# Fitting a minibinder to glutathione peroxidase

This site on a eukaryotic glutathione peroxidase poses a problem of mixed chemistry. It is built largely from loops, with aromatic and aliphatic side chains lying among charged groups and exposed backbone. A binder must cover the oily patches without stranding polar atoms away from water.

Target sequence: MASQSKTGSVYDFTVKDARGNDVDLSTYKGKVLLIVNVASQCGLTNSNYTELSQLYEKYKNQGLEILAFPCNQFGGQEPGNNEQILETACTRFKAEFPIFDKVEVNGDNAAPLYKHLKSSKGGLFGDSIKWNFSKFLVDKEGNVVDRYAPTTSPLSIEKDVKKLLGIA

Starting minibinder, 73 residues: DEEDIRELERLLREVGRRYGLYDPEIVAVLIQMFRINKSSSMSPEEKRRFMEELAELYRKYLEEKLRERRERQ

The two are predicted to dock like this:
Amino acid sequence: MASQSKTGSVYDFTVKDARGNDVDLSTYKGKVLLIVNVASQCGLTNSNYTELSQLYEKYKNQGLEILAFPCNQFGGQEPGNNEQILETACTRFKAEFPIFDKVEVNGDNAAPLYKHLKSSKGGLFGDSIKWNFSKFLVDKEGNVVDRYAPTTSPLSIEKDVKKLLGIA
Amino acid sequence: DEEDIRELERLLREVGRRYGLYDPEIVAVLIQMFRINKSSSMSPEEKRRFMEELAELYRKYLEEKLRERRERQ
Repeated sequence: MASQSKTGSVYDFTVKDARGNDVDLSTYKGKVLLIVNVASQCGLTNSNYTELSQLYEKYKNQGLEILAFPCNQFGGQEPGNNEQILETACTRFKAEFPIFDKVEVNGDNAAPLYKHLKSSKGGLFGDSIKWNFSKFLVDKEGNVVDRYAPTTSPLSIEKDVKKLLGIA
Repeated sequence: DEEDIRELERLLREVGRRYGLYDPEIVAVLIQMFRINKSSSMSPEEKRRFMEELAELYRKYLEEKLRERRERQ
């Protein structure tokens, strides 16, 4: 298999959905992706889920997809299993964007997708993910084009999303 | 340690003072980012740079909040 991950495309990766089924990210070709590590018990949870949902509702039919990956590595703020996490996201926060299998984002057992994301765009003070709700923006060709800190609100990313979608 | 946390708190409050805004929830997140990501191997200069980067994140956050308020009016 050719190594496309060193300069390349998120489309080379397969992830697990909340039920444990393989999802090939190439199914998202042609879409702009916002990839976010999430947690249900963080002080940022309510605002981020609200704004991610607003952003998704506005642009999902114009080619935006939001891929949410639960992660328990920051303060233990996502402790449940996938069923509990999905129920909370869908019923309490009304999320309509996909929620994937819980992953690690740092360390030796970090998901391969996250190893790629971090190597493609470094963050403040190194490449590691610093907290819940770190965000990566991916263009329609599958290139990681930007990275945002946890404190960057999803709606503040709207300008960059519109640019990548080709909307003025 | 607690002295580093107090220093970061003072730095973030100074940033907030410049904008006439204070968001305790975001300040708490930034302090937690510092706690979980600092390491005992960081030099004092590396810790200061990390604190300055966190303060810059807060500044950007506050500028966006102020811009949103002006656009609503």

The binder meets the target through its second and third helices and the loop between them. Each trial mutates the template, meaning the best binder so far, and is compared with it. All structures, and all gains, losses and ties in binding, are computed rather than measured.

## Trial 1

What happens with valine in place of Leu57?

The design ranks far worse. In the template, Leu57 on the third helix rests against the target's Ala149, but the variant cannot be placed reliably on the target. Valine is shorter and branches next to the backbone, so it may both fit this spot and support the helix less well.

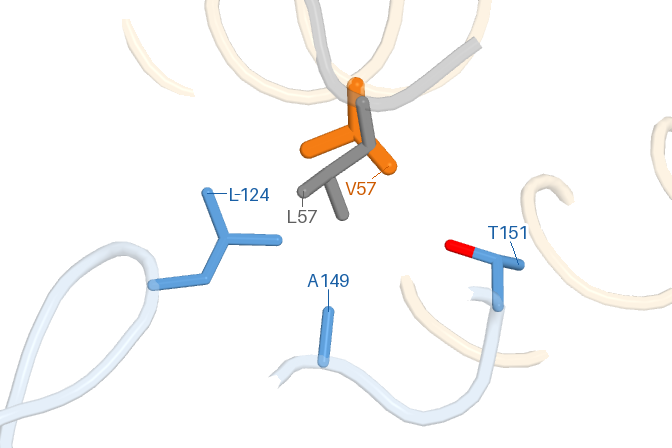
Valine (orange) in place of Leu57 (gray), with the target's Leu124, Ala149 and Thr151 (blue). Here and below, any dashes link polar atoms that lie close in one sampled model; the text goes by what most predictions agree on, which may be fewer bonds.

## Trial 2

How does isoleucine in place of Met33 fare?

It ranks about the same, and the template stands. Met33, on the second helix, lies against the target's Trp131 and Pro150. Isoleucine keeps only the tryptophan contact, which suggests that a nonpolar side chain meeting that ring can suffice.

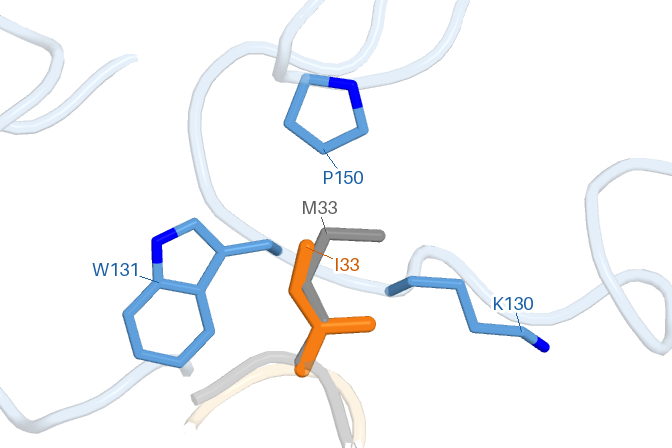
Isoleucine in place of Met33, beside the target's Lys130, Trp131 and Pro150.

## Trial 3

What about tryptophan in place of Val29 with phenylalanine in place of Met33?

The pair is predicted to impair binding severely. Both original residues touch the target's Trp131, with Val29 also meeting its Leu44 and Met33 its Pro150. No trustworthy pose emerges for the variant. The larger rings may crowd this surface, though this trial cannot separate their effects.

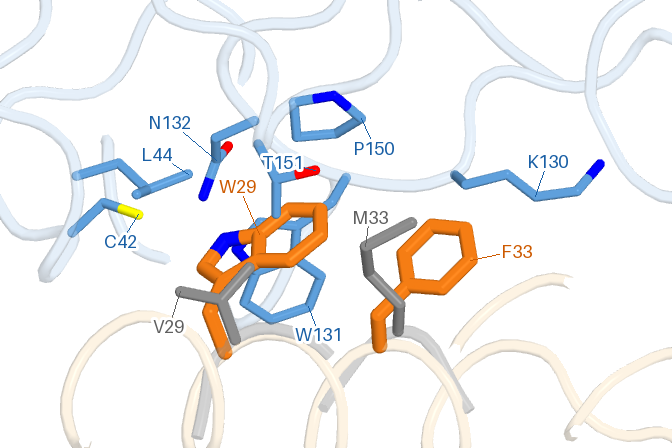
Tryptophan in place of Val29 and phenylalanine in place of Met33, overlaid on the template's pose near the target's Leu44, Trp131 and Pro150.

## Trial 4

What does aspartate in place of Met33 do?

It ranks far worse, and the binder's position becomes uncertain. Methionine offers the target's Trp131 and Pro150 a flexible, oily chain. A short carboxylate would probably cover them poorly and be costly to remove from water.

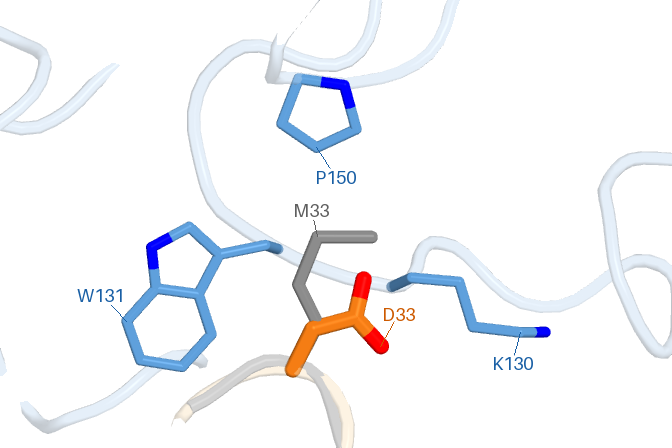
Aspartate in place of Met33, overlaid on the template's pose near the target's Trp131 and Pro150.

## Trial 5

What follows from glutamate in place of Asn37 and threonine in place of Phe50?

Predicted binding is greatly impaired, with no dependable pose. In the template, Asn37 hydrogen-bonds to the backbone of the target's Lys130, and Phe50 leans on the target's Phe125. Glutamate lacks the amide's hydrogen-bond donor and threonine lacks the ring, so either loss could matter.

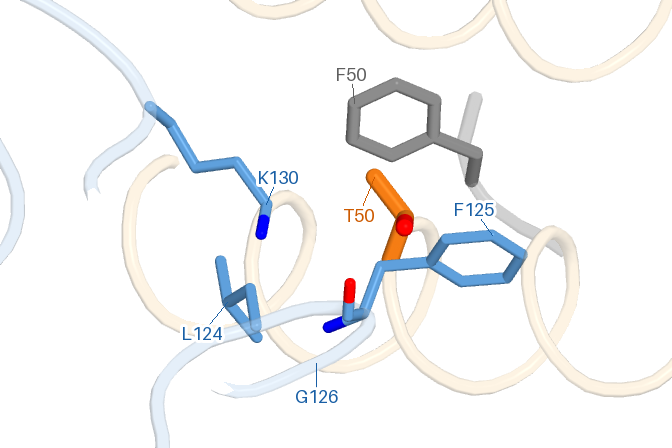
Threonine in place of Phe50, overlaid on the template's pose near the target's Leu124 and Phe125.

## Trial 6

How does phenylalanine in place of Met33 behave alone?

This variant ranks far worse. Its placement is too uncertain to show what becomes of the contacts with the target's Trp131 and Pro150. Since isoleucine is tolerated here, the likely difficulty is the bulk and rigidity of the ring: being hydrophobic is not enough.

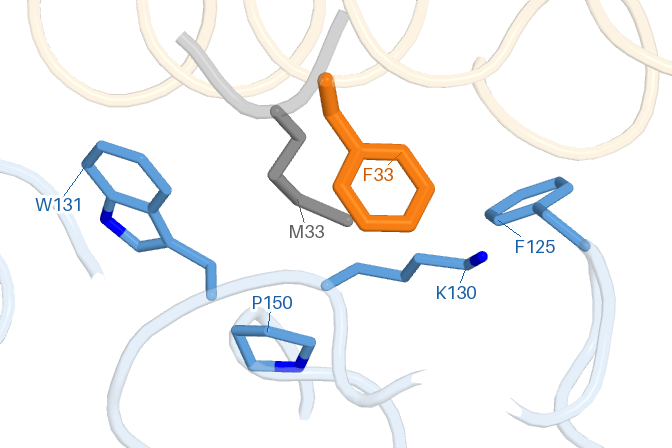
Phenylalanine in place of Met33, near the target's Phe125, Trp131 and Pro150.

## Trial 7

What comes of leucine in place of Met42 and lysine in place of Glu53?

The ranking hardly moves, and neither mutation is kept. Leucine in the binder's loop takes over methionine's contact with the target's Phe125. Lysine, like glutamate, lies along the target's Leu124, suggesting that this contact uses the side chain's hydrocarbon stretch more than its charge.

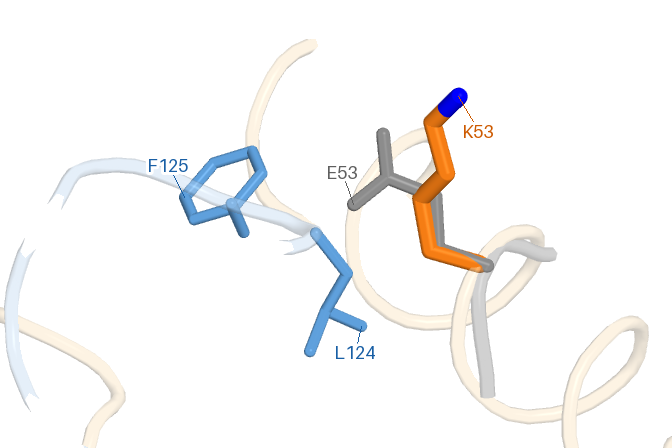
Lysine in place of Glu53, beside the target's Leu124 and Phe125.

## Trial 8

What is the effect of tyrosine in place of Glu46?

Predicted binding is essentially unchanged, so the template stays. Glu46, on the third helix, only grazes the target's Phe125, whereas tyrosine settles against it. An added contact does not necessarily make a better design.

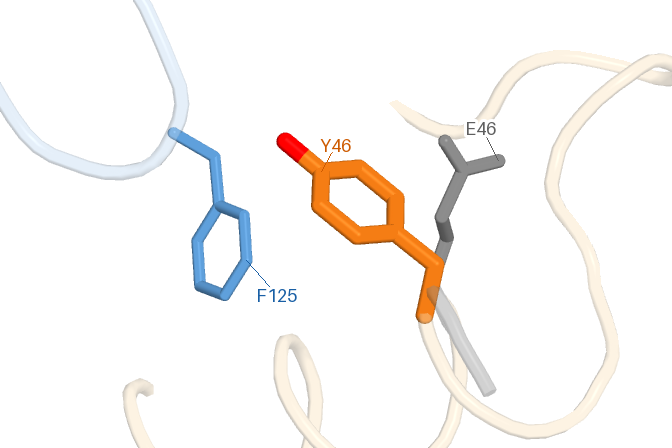
Tyrosine in place of Glu46, beside the target's Phe125.

## Trial 9

Where does glutamate in place of Leu57 rank?

It comes out about level, and leucine is retained. Glutamate preserves the contact with the target's Ala149 and also reaches its Leu124. Like leucine, it is longer than valine and better suited to a helix, so shape may count for more than oiliness here.

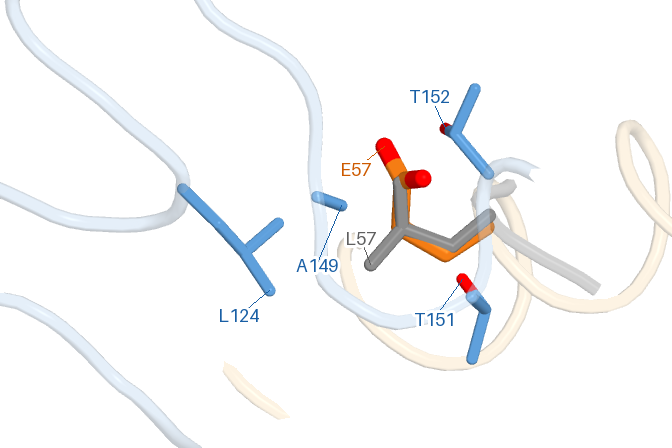
Glutamate in place of Leu57, near the target's Leu124, Ala149 and Thr151.

## Trial 10

What happens with leucine in place of Ile26 and alanine in place of Val29?

Together they rank far worse, leaving no reliable pose. On the template's second helix, Ile26 skims the target's Leu44 and Thr151, while Val29 sits against the target's Leu44 and Trp131. Alanine may leave a gap there, but the mutation at position 26 could also contribute.

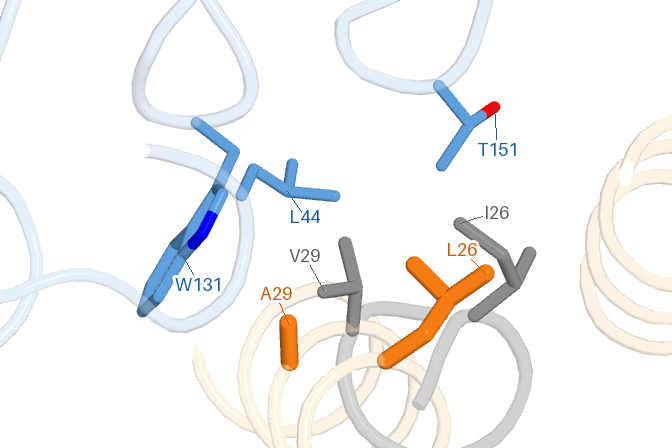
Leucine in place of Ile26 and alanine in place of Val29, near the target's Leu44, Trp131 and Thr151.

## Trial 11

What does phenylalanine in place of Ile36 do?

It is predicted to improve binding, and this design becomes the template. From the second helix, the old and new side chains both touch the target's Phe74 and Trp131. With the partners unchanged, the gain plausibly comes from a broad ring fitting these aromatic residues more fully.

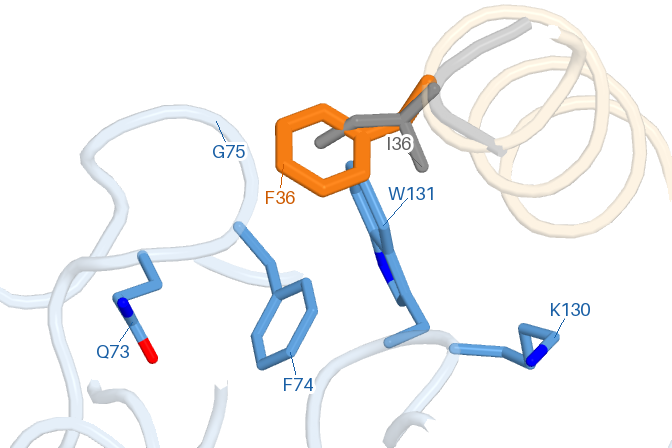
Phenylalanine in place of Ile36, near the target's Gln73, Phe74 and Trp131.

## Trial 12

How does glutamate in place of Asn37 fare alone?

It ranks worse, so asparagine stays. Glutamate still lies against the target's Lys130 and forms a salt bridge with it, but the hydrogen bond to that residue's backbone disappears. The charge pair, perhaps weakened by surrounding water, appears not to repay the loss.

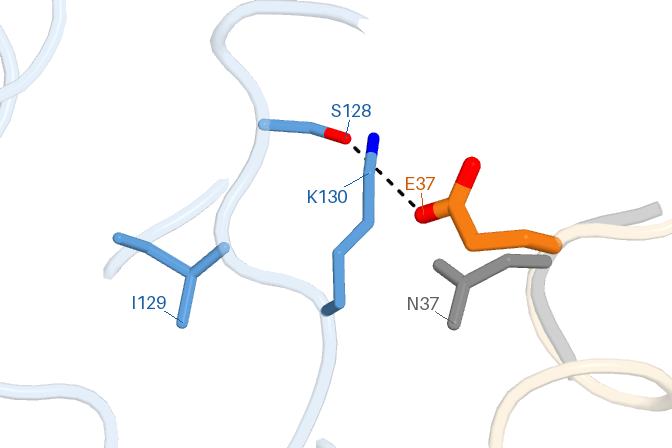
Glutamate in place of Asn37, beside the target's Ser128, Ile129 and Lys130.

## Trial 13

What about aspartate in place of Met33 with phenylalanine in place of Leu54?

The combination is predicted to impair binding sharply. Met33 normally covers the target's Trp131 and Pro150, and Leu54 on the third helix brushes the target's Leu124. The variant has no credible pose. Aspartate could explain this alone, given trial 4, so the effect of the binder's Phe54 remains unknown.

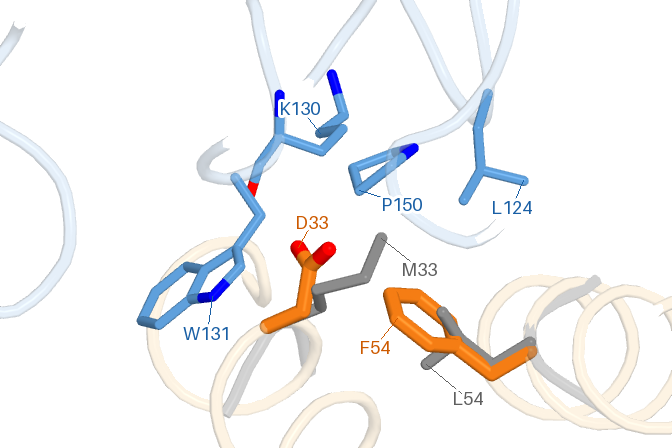
Aspartate in place of Met33 and phenylalanine in place of Leu54, overlaid on the template's pose near the target's Leu124, Trp131 and Pro150.

## Trial 14

What follows from valine in place of Ile26 and glutamine in place of Glu68?

The design ranks better, and both mutations enter the template. Valine rests on the target's Thr151, which isoleucine only skims. On the third helix, Glu68 puts a negative charge near the target's Glu51, whereas neutral glutamine lightly touches the target's Glu51, Ser153 and Leu155.

Elsewhere, the binder's Val29 recovers its starting contact with the target's Trp131, and the binder's Glu25 leaves the target's Gly43. Closer packing, relief of repulsion or both could explain the gain.

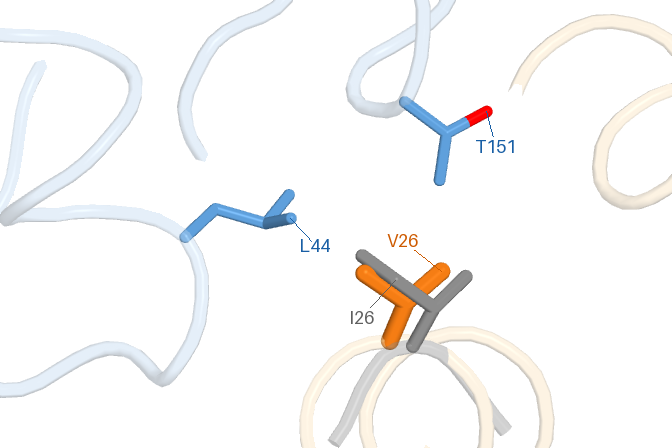
Valine in place of Ile26, beside the target's Leu44 and Thr151.

## Trial 15

What comes of tyrosine in place of Phe34 and phenylalanine in place of Tyr61?

Predicted binding holds steady, and neither is adopted. Binder position 34 makes no lasting target contact with either ring, and position 61 just grazes the target's Thr151 before and after. Both hydroxyl changes seem peripheral to the interface.

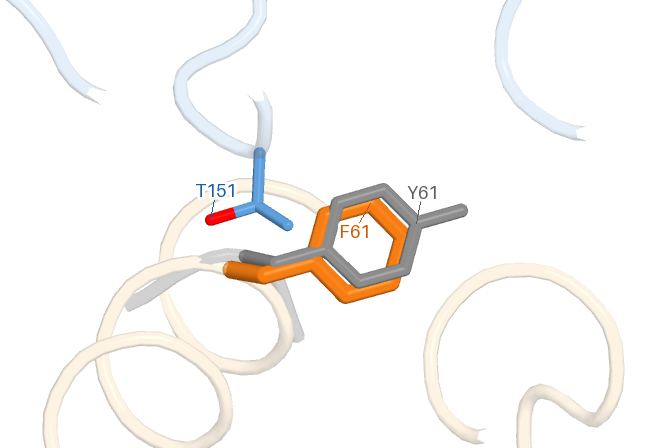
Phenylalanine in place of Tyr61, beside the target's Thr151.

## Trial 16

How do valine in place of Leu57 and alanine in place of Lys65 fare?

They rank far worse. Valine keeps leucine's contact with the target's Ala149, and both it and the binder's Leu54 now press on the target's Leu124. Binder position 65 has no steady target contact either way. These contacts do not explain the drop, although trial 1 makes valine the likelier cause.

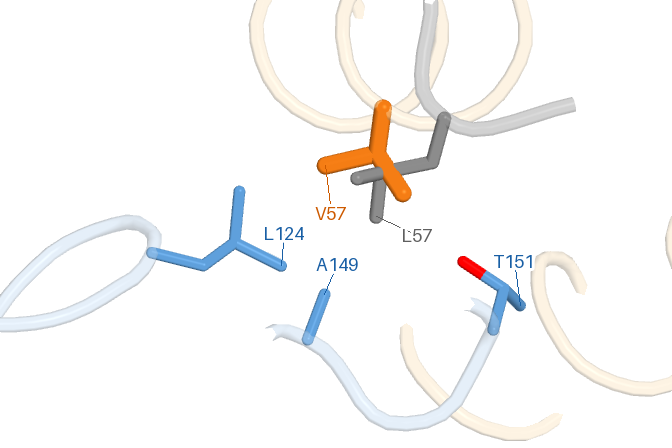
Valine in place of Leu57, near the target's Leu124, Ala149 and Thr151.

## Trial 17

What does phenylalanine in place of Tyr61 do alone?

It ranks about the same, and tyrosine remains. Either ring makes only glancing contact with the target's Thr151, so the hydroxyl appears to contribute little.

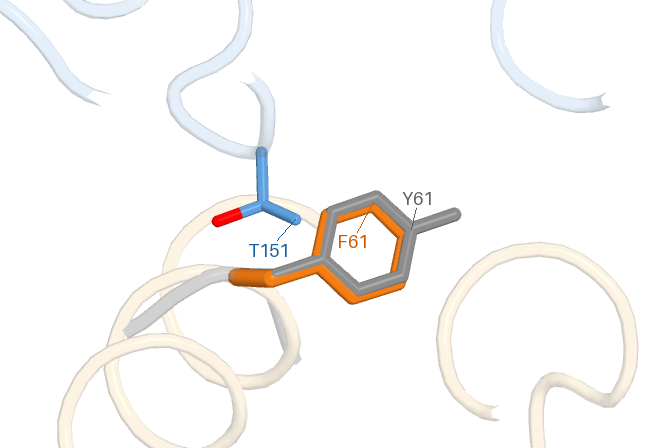
Phenylalanine in place of Tyr61, with the target's Thr151.

## Trial 18

What happens with isoleucine in place of Val29 and arginine in place of Leu57?

The pair is predicted to impair binding greatly. Isoleucine still meets the target's Leu44 but trades the target's Trp131 for Gly43. Where leucine sits against the target's Ala149, arginine merely brushes that residue and the target's Leu124 and Thr151. Either larger side chain may be disturbing the fit.

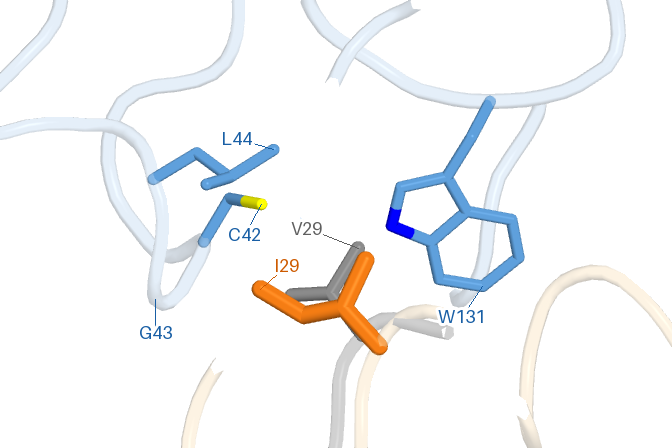
Isoleucine in place of Val29, near the target's Gly43, Leu44 and Trp131.

## The final design and what the target wants

The best design is the template from trial 14, which ranks far better than the start. It carries valine in place of Ile26, phenylalanine in place of Ile36 and glutamine in place of Glu68, and its interface is predicted with confidence.

Final sequence: DEEDIRELERLLREVGRRYGLYDPEVVAVLIQMFRFNKSSSMSPEEKRRFMEELAELYRKYLEEKLRQRRERQ

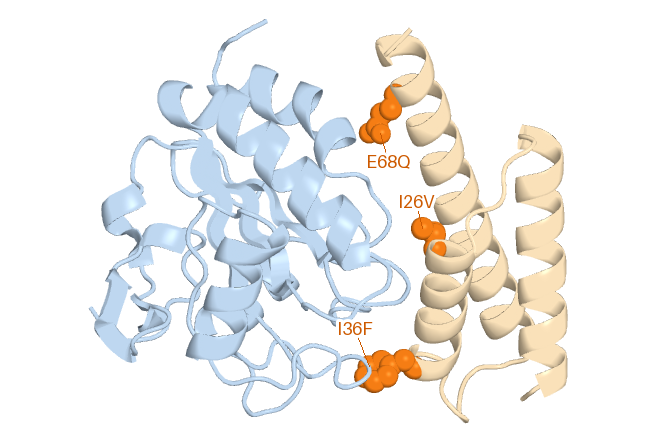
The final complex, with the target pale blue, the binder pale orange and the side chains that differ from the start as orange spheres.

The predictions favor a second helix that gathers Val29, Gln32, Met33 and Phe36 around the target's Trp131. An aromatic ring suits binder position 36, where it also meets the target's Phe74. Position 33 prefers methionine or isoleucine, and phenylalanine and aspartate are best avoided there. Valine is the safest choice at 29, although its alternatives appear only alongside other mutations. At 37, asparagine, with its hydrogen bond to the backbone of the target's Lys130, is favored over a salt-bridging glutamate.

Nearby, the binder's Met42, Phe50 and Glu53 cover the target's Leu124 and Phe125, with leucine at 42 and lysine at 53 tolerated together. Binder position 57, against the target's Ala149, accepts leucine or glutamate, while valine is disfavored and arginine is suspect. Positions 46 and 61 are indifferent to the changes tried. Finally, the predictions favor, as a pair, a compact valine at 26, which joins the binder's Leu30 on the target's Thr151, and a neutral glutamine at 68, which avoids a like charge beside the target's Glu51.